The target was putative glutamate--cysteine ligase 2.

Target sequence: MEEEFLLVDAESRAAVPLAREVLARVGGLPGGEVHGELHATQVEFASGVCTRVDELREQLTGGRRRLARAARDVGALLVPAGAPVLGGAPPPRLEDERFGRITELYRGQVADYQCCGCHVHVGVPDRETAVAVLNHLRPWLPTLLALSVNSPFAHGRDTGFGSWRMVEQSRFPGSGVPPRFASAAAYDAAVDRLVACGVVVDRGMSFWLARLSPRYPTVEVRAADTAATVDRAVAQAVLTRALVDRALADLAEGREGPDLDDQVLAAAVWTASRYGLDGPGVDPWRGVRVPATDLVAALARHVGITQVEAEDGGARMQRRLAAGPELSGVRGTMEAGAGGRAPGEAEVGGSGSENLVAVVDALAAACIGEPEPGNPPS

Starting minibinder sequence: MWYRMTYTLDTTDPKQVEKALEFFRDLVEFLRRNVKARTFRSEITVKRDGDKTRVRVYIEMEV

Co-folded model of the target and the binder:
Amino acid sequence: MEEEFLLVDAESRAAVPLAREVLARVGGLPGGEVHGELHATQVEFASGVCTRVDELREQLTGGRRRLARAARDVGALLVPAGAPVLGGAPPPRLEDERFGRITELYRGQVADYQCCGCHVHVGVPDRETAVAVLNHLRPWLPTLLALSVNSPFAHGRDTGFGSWRMVEQSRFPGSGVPPRFASAAAYDAAVDRLVACGVVVDRGMSFWLARLSPRYPTVEVRAADTAATVDRAVAQAVLTRALVDRALADLAEGREGPDLDDQVLAAAVWTASRYGLDGPGVDPWRGVRVPATDLVAALARHVGITQVEAEDGGARMQRRLAAGPELSGVRGTMEAGAGGRAPGEAEVGGSGSENLVAVVDALAAACIGEPEPGNPPS
Amino acid sequence: MWYRMTYTLDTTDPKQVEKALEFFRDLVEFLRRNVKARTFRSEITVKRDGDKTRVRVYIEMEV
């Protein structure tokens, strides 16, 4: 599993370009790796191969804590939000030839693109099976997105969406639910066509919500915003694995993925990004609006899970704190560390009803919550 | 590792005092539920100085 995070200044809570400094300070990990992203305001943790839920939870918790500690040591906070809550000046990119090509191609589209997702890799036996699995996943990608929404605020404003990240990602060519493919050769031809059109820099670039990994023998699901908590990240991995396992079982019995209308699936993605779990979704088989929670229940029945808790990736939490009572002149500090001093004060809220500094602070704290069960303090 | 959060409102408006108390209680409840800390301590205080009122929340978590 791969998780992307924002770095924010501990004083202003605005996005800050300290990725290189943070990555240099991450020590040895019990499992997984840390990486940079296009922008110096983002860092990534990638877990190792996990076969158990408790193994994944341990690695994600460890990775988040090491990144959060490294961030604190350079005056930043690690923030698990799908978009920069308060924003900041457009950051310098990390130096890389490929990032240079991406920046030249998309110009203004990537200048402020600091969205954070999470990606789930599930092992599959071969590429033909992987493509057949993708076809089975297509109707469920909007529901995985709805369960993940964690970007209601971007650049200091209420976007009115659950996932502003998905709105931004949808602006790129070759985004959304991937087409249905008859074969691995048809998949490869579709990828090559996007490269030949000049709308992606290479075969390794994709904006599809699910794909064949260009590096690993996996199906990669990319629908979700980065999760506020480890529990919500684990929930995405569990559901994605269950969907792949069901797809493999269906394929073994000769059942192929459904042939669904691409425009209905695009409507389902938009509706999931707009409302999350707090309103309608689109039933992609019927092409009609239903409660989003009915689609969650349908997913649970499809994979044989008794219950899926209808909690989102963090958008409800962000909205609850931001849509609290209108406050003016609240000042707040957040201090992190073994013996650190309080950082500089920032205004928590303005003349409006939004408390975005408190949203950032709550996300930063919730990111690393889940201490090892063990000896209580004496 | 520990986190300490302090939020302070100084106001002359009683409606802002009530709003701040509601917000601070919601913040404490959210953190208590979602940060599984080894220790969790919070304190909300209200102090009056003439027409001014200070509402403050302090939250300390060891993770």

Every complex described here was modelled, and every binding outcome was predicted rather than measured.

The first trial combined p.Trp2Arg and p.Tyr7Phe in the binder's first strand. Per the model, the pair probably impaired recognition relative to the starting design, which remained the reference. Trp2 had lain against target Gly340, and Tyr7 had hydrogen-bonded to target Asp361. Phenylalanine lacks the hydroxyl for that bond, but the variant could not be placed reliably, and either replacement may have been responsible.

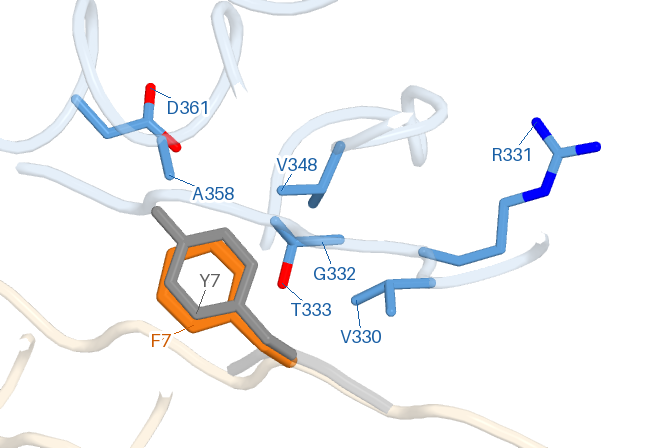
The p.Tyr7Phe site, laid onto the earlier pose, with the old side chain gray, the new one orange and target residues, including Val348 and Asp361, blue. Each close-up shows one of several predicted models, with close polar atoms joined by dashes; the discussion ignores those that don't recur across predictions.

The likely effect of p.Phe24Val, in the binder's helix, was weaker predicted binding. Phe24 had rested on target Val330. No trustworthy pose emerged with valine, which is smaller and less suited to a helix, so it may have compromised either that contact or the fold.

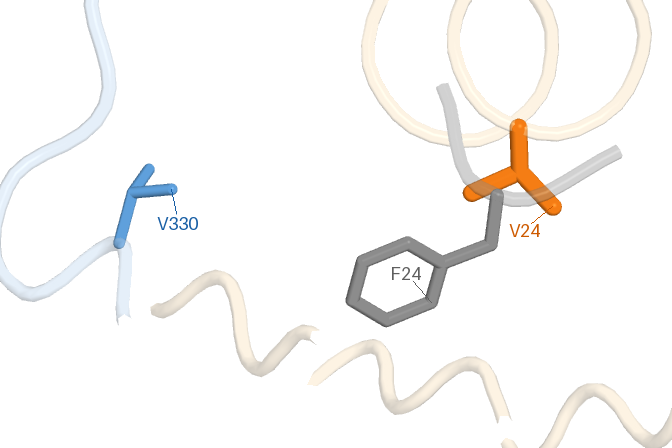
The p.Phe24Val site beside target Val330.

Predicted binding with p.Phe23Ile, one residue earlier, worsened. The ring had nestled among target Leu321, Pro325, Leu327, Asn355 and Ala358. The variant's placement was uncertain, but a compact, branched side chain presumably covered this largely nonpolar patch less well.

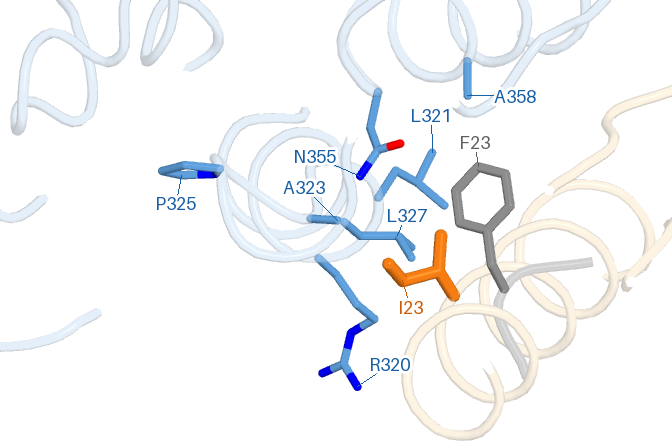
The p.Phe23Ile site among target Leu321, Pro325, Leu327 and Ala358.

Next came p.Met5Gln in the first strand, which tended to leave predicted binding alone. Met5 had contacted target Met334 and Asp361, whereas glutamine only grazed target Arg331, Gly332 and Asp361. A new backbone hydrogen bond between binder Arg4 and target Thr333 may have offset the lost packing. The replacement was not kept.

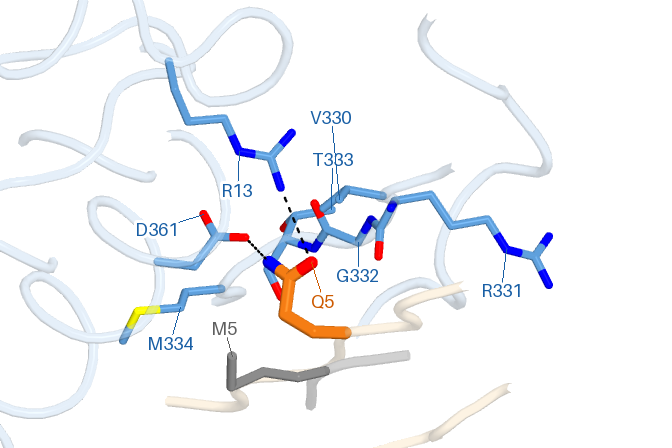
The p.Met5Gln site near target Arg331, Gly332, Met334 and Asp361.

The p.Phe23Trp variant was predicted to bind far more tightly than the reference, and took its place. Tryptophan kept the contacts with target Leu321, Pro325, Leu327 and Ala358, exchanged Asn355 for Gly324, and hydrogen-bonded to the Leu321 backbone. Binder Gln16 and Ala20 also settled against target Pro325. The indole probably suited this patch by combining a broad face with an NH donor, which neither the phenylalanine nor the isoleucine side chain offered.

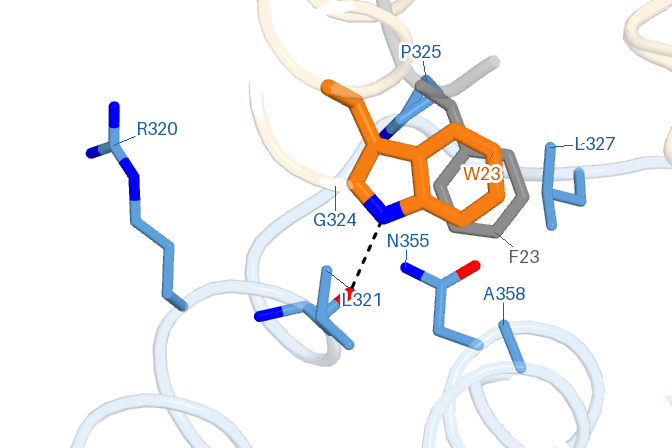
The p.Phe23Trp site among target Leu321, Gly324, Pro325 and Leu327.

Under p.Lys19Tyr in the helix and p.Lys36Leu in the following loop, modelled binding was greatly impaired. Tyr19 stayed on target Pro325 but lost the lysine's hydrogen bond to the backbone of target Gly324, and binder Gln16 and Ala20 left that proline. Leu36 gained a backbone bond to target Gly369 and contact with Pro371. The losses pointed toward position 19, although the replacements were not tested separately.

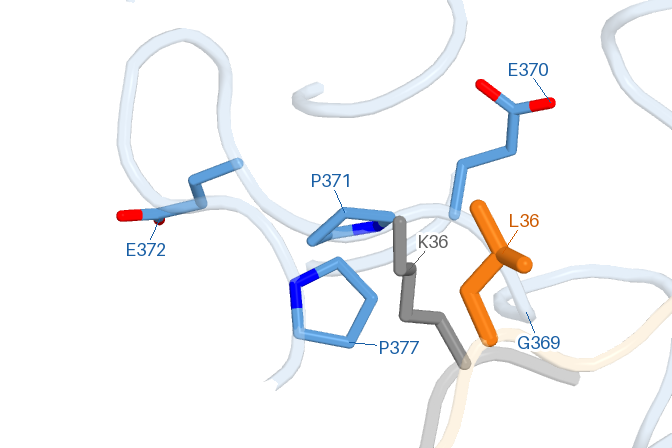
The p.Lys36Leu site beside target Gly369, Glu370 and Pro371.

According to the model, p.Trp2Tyr in the first strand with p.Lys36Phe in the loop probably enhanced recognition, and both joined Trp23 in the reference. Tyr2 kept a hydrogen bond from its backbone to target Arg72 but gave up the tryptophan's contacts with target Glu335 and Gly339. Where Lys36 had touched target Glu370, Phe36 lay against Pro371 and Pro377 and bonded backbone to backbone with Gly369. Aromatic rings sit well on prolines, which could explain the gain, but neither replacement could be credited alone.

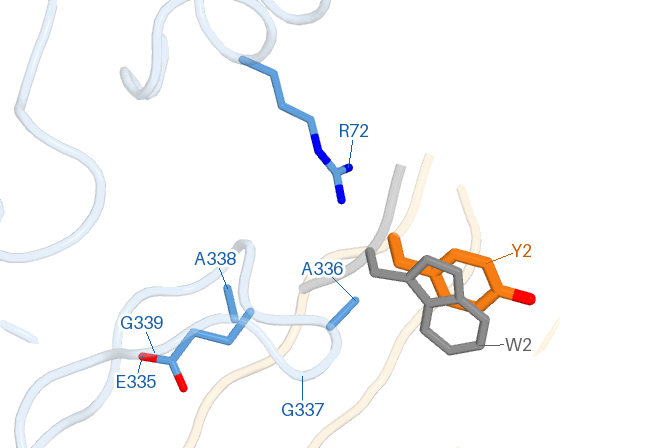
The p.Trp2Tyr site near target Arg72, Glu335 and Gly339.

The expected effect of p.Tyr7Leu with p.Arg38Trp, in the first and second strands, was much weaker binding. Tyr7 had covered target Leu327, Val330 and Ala358 while hydrogen-bonding to Asp361, whereas Arg38 had merely brushed target Ser378. The model found no convincing arrangement for the variant. Both trials that removed Tyr7 thus fared poorly, suggesting that its ring and hydroxyl mattered, though each carried a second replacement.

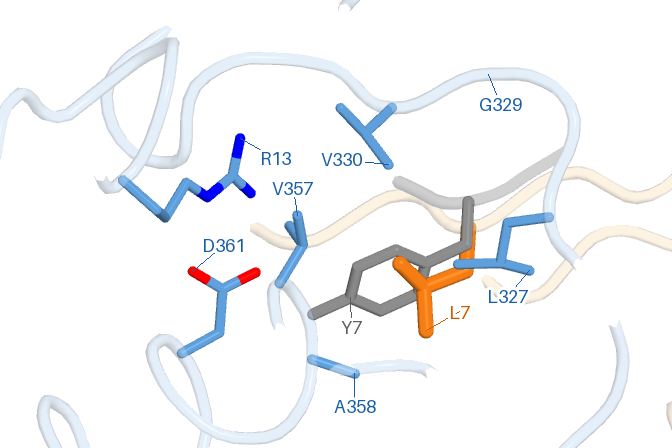
The p.Tyr7Leu site, laid onto the earlier pose, near target Leu327, Val330 and Asp361.

Computed binding with p.Ala37Leu, in the loop, worsened sharply. Neither side chain touched the target consistently, so direct contacts did not explain it. Elsewhere, binder Met1, Tyr3 and Lys19 lost interactions with target Arg72, Ala364 and Gly324, respectively; perhaps the added bulk altered how the binder sat.

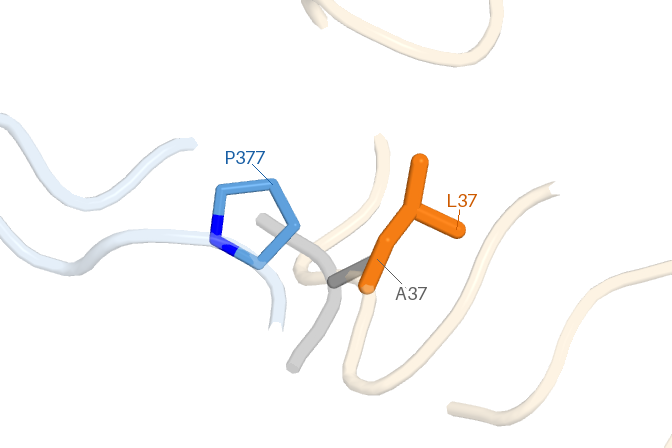
The p.Ala37Leu site with target Pro377.

Then came p.Arg4Gln in the first strand, which tended to make predicted binding far worse. The backbone of Arg4 had paired with target Thr333, but Gln4 paired with Glu335 as the binder shifted. Binder Tyr2 now bonded to target Gly337, and binder Thr6 lost target Arg331. The strand had apparently slipped two residues, back toward its starting register, although the contacts did not reveal how arginine had discouraged this.

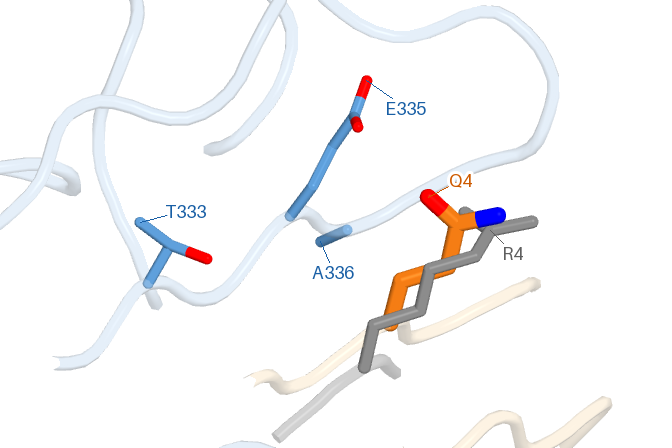
The p.Arg4Gln site alongside target Thr333, Glu335 and Ala336.

The p.Trp23Phe variant, restoring the original helix residue, was predicted to bind far less tightly than the reference. Phenylalanine still met target Pro325, Leu327 and Ala358, but lost Gly324 and Leu321, including the hydrogen bond. The binder's first strand slipped again, pairing Arg4 with target Glu335. This suggested that Trp23 helped to position the whole binder.

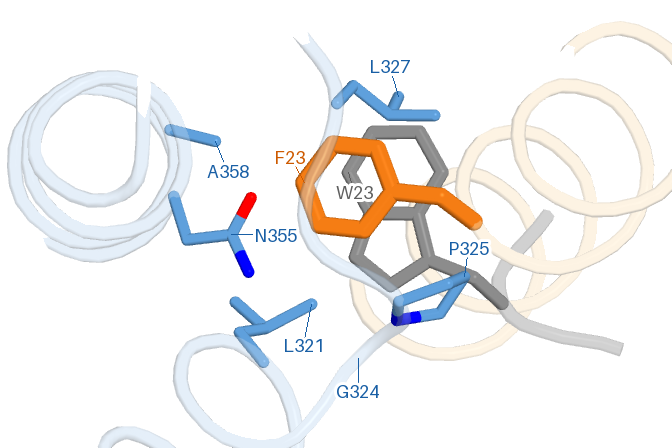
The p.Trp23Phe site among target Leu321, Pro325, Leu327 and Asn355.

Under p.Arg4Tyr in the first strand and p.Leu27Glu in the helix, predicted binding was severely impaired. The binder adopted a different pose, with Tyr4 pairing with target Glu335 instead of Thr333 and hydrogen-bonding to the backbone of Gly339 and Gly340. Glu27 traded the leucine's contact with target Leu321 for a salt bridge to Arg320. These polar gains apparently did not compensate for the altered pairing or the lost nonpolar contact.

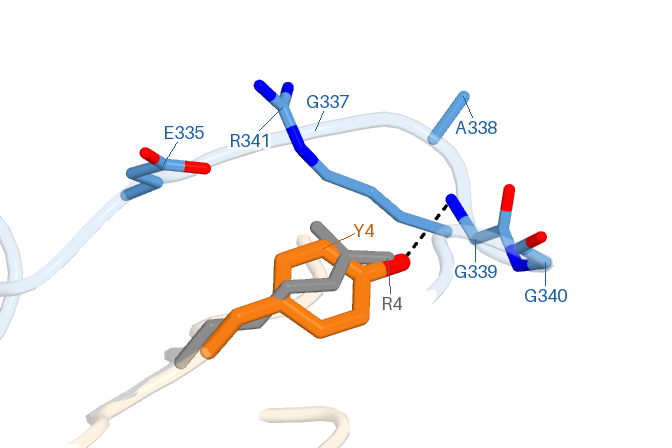
The p.Arg4Tyr site, with the old binder laid onto the new pose, near target Glu335, Gly339, Gly340 and Arg341.

Per the model, p.Asp10Glu with p.Val63Leu, in the first and third strands, probably impaired recognition greatly. Asp10 had hydrogen-bonded to target Ser328 through both backbone and side chain, while Glu10 made no lasting contact. Leu63 touched target Ile368 as valine had, but binder Thr6 lost its pairing with target Arg331. Glutamate may have been too long for the serine, though a contribution from Leu63 could not be excluded.

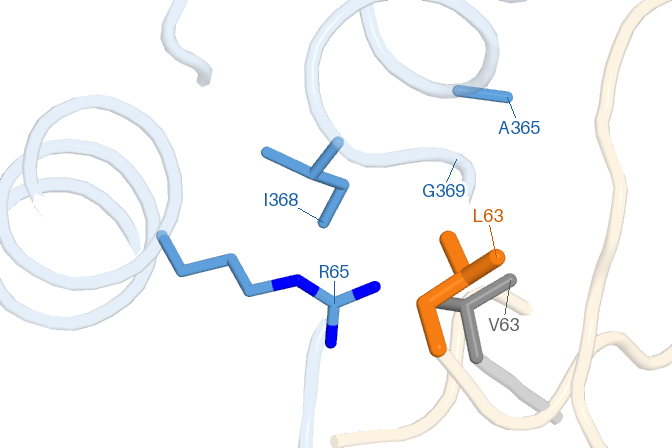
The p.Val63Leu site near target Arg65, Ala365 and Ile368.

The likely effect of p.Phe30Leu in the helix with p.Ala37Gly in the loop was much weaker modelled binding. Phe30 had spanned target Met317, Ala362 and Ala366; leucine reached Met317 and Leu321 but neither alanine. Binder Met1 and Tyr3 also left target Ile368. Gly37, like the alanine before it, made no persistent contact, so reduced helix packing, a looser loop or both could have been responsible.

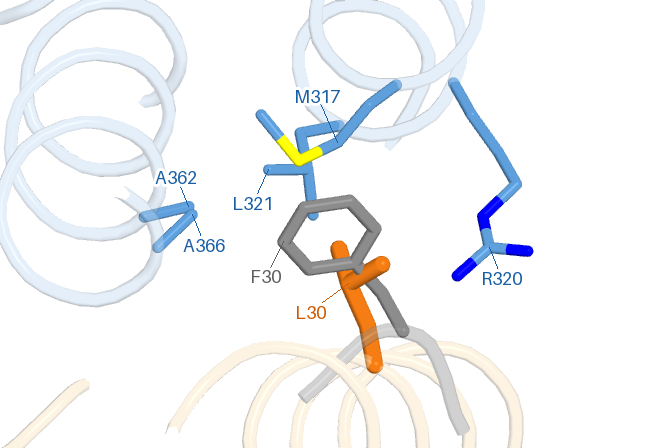
The p.Phe30Leu site among target Met317, Leu321, Ala362 and Ala366.

The best design overall carried p.Trp2Tyr, p.Phe23Trp and p.Lys36Phe. Its interface was modelled with confidence, and its predicted binding was far better than that of the starting design.

Final sequence: MYYRMTYTLDTTDPKQVEKALEWFRDLVEFLRRNVFARTFRSEITVKRDGDKTRVRVYIEMEV

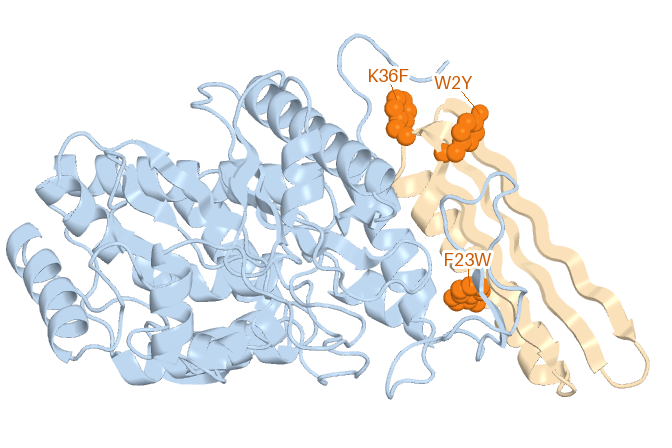
The whole final complex, with the target pale blue, the binder pale orange and the side chains that differ from the start as orange spheres.

For this target, the predictions most clearly favored tryptophan at binder position 23, covering the patch around target Leu321, Pro325 and Leu327 while donating a hydrogen bond to its backbone. They also favored a first strand paired along target Ser328 to Thr333, with arginine retained at binder position 4.

Less certainly, because the evidence came from paired replacements, they favored binder Tyr7 for target Asp361, the short Asp10 for target Ser328 and the donor Lys19 for target Gly324. Nonpolar packing appeared best served by binder Leu27 on target Leu321, Phe30 across target Ala362 and Ala366, and Phe36, introduced with Tyr2, against target Pro371 and Pro377. The predictions argued against shrinking the helix aromatics, adding bulk at binder position 37, or accepting new polar contacts at the cost of the strand register.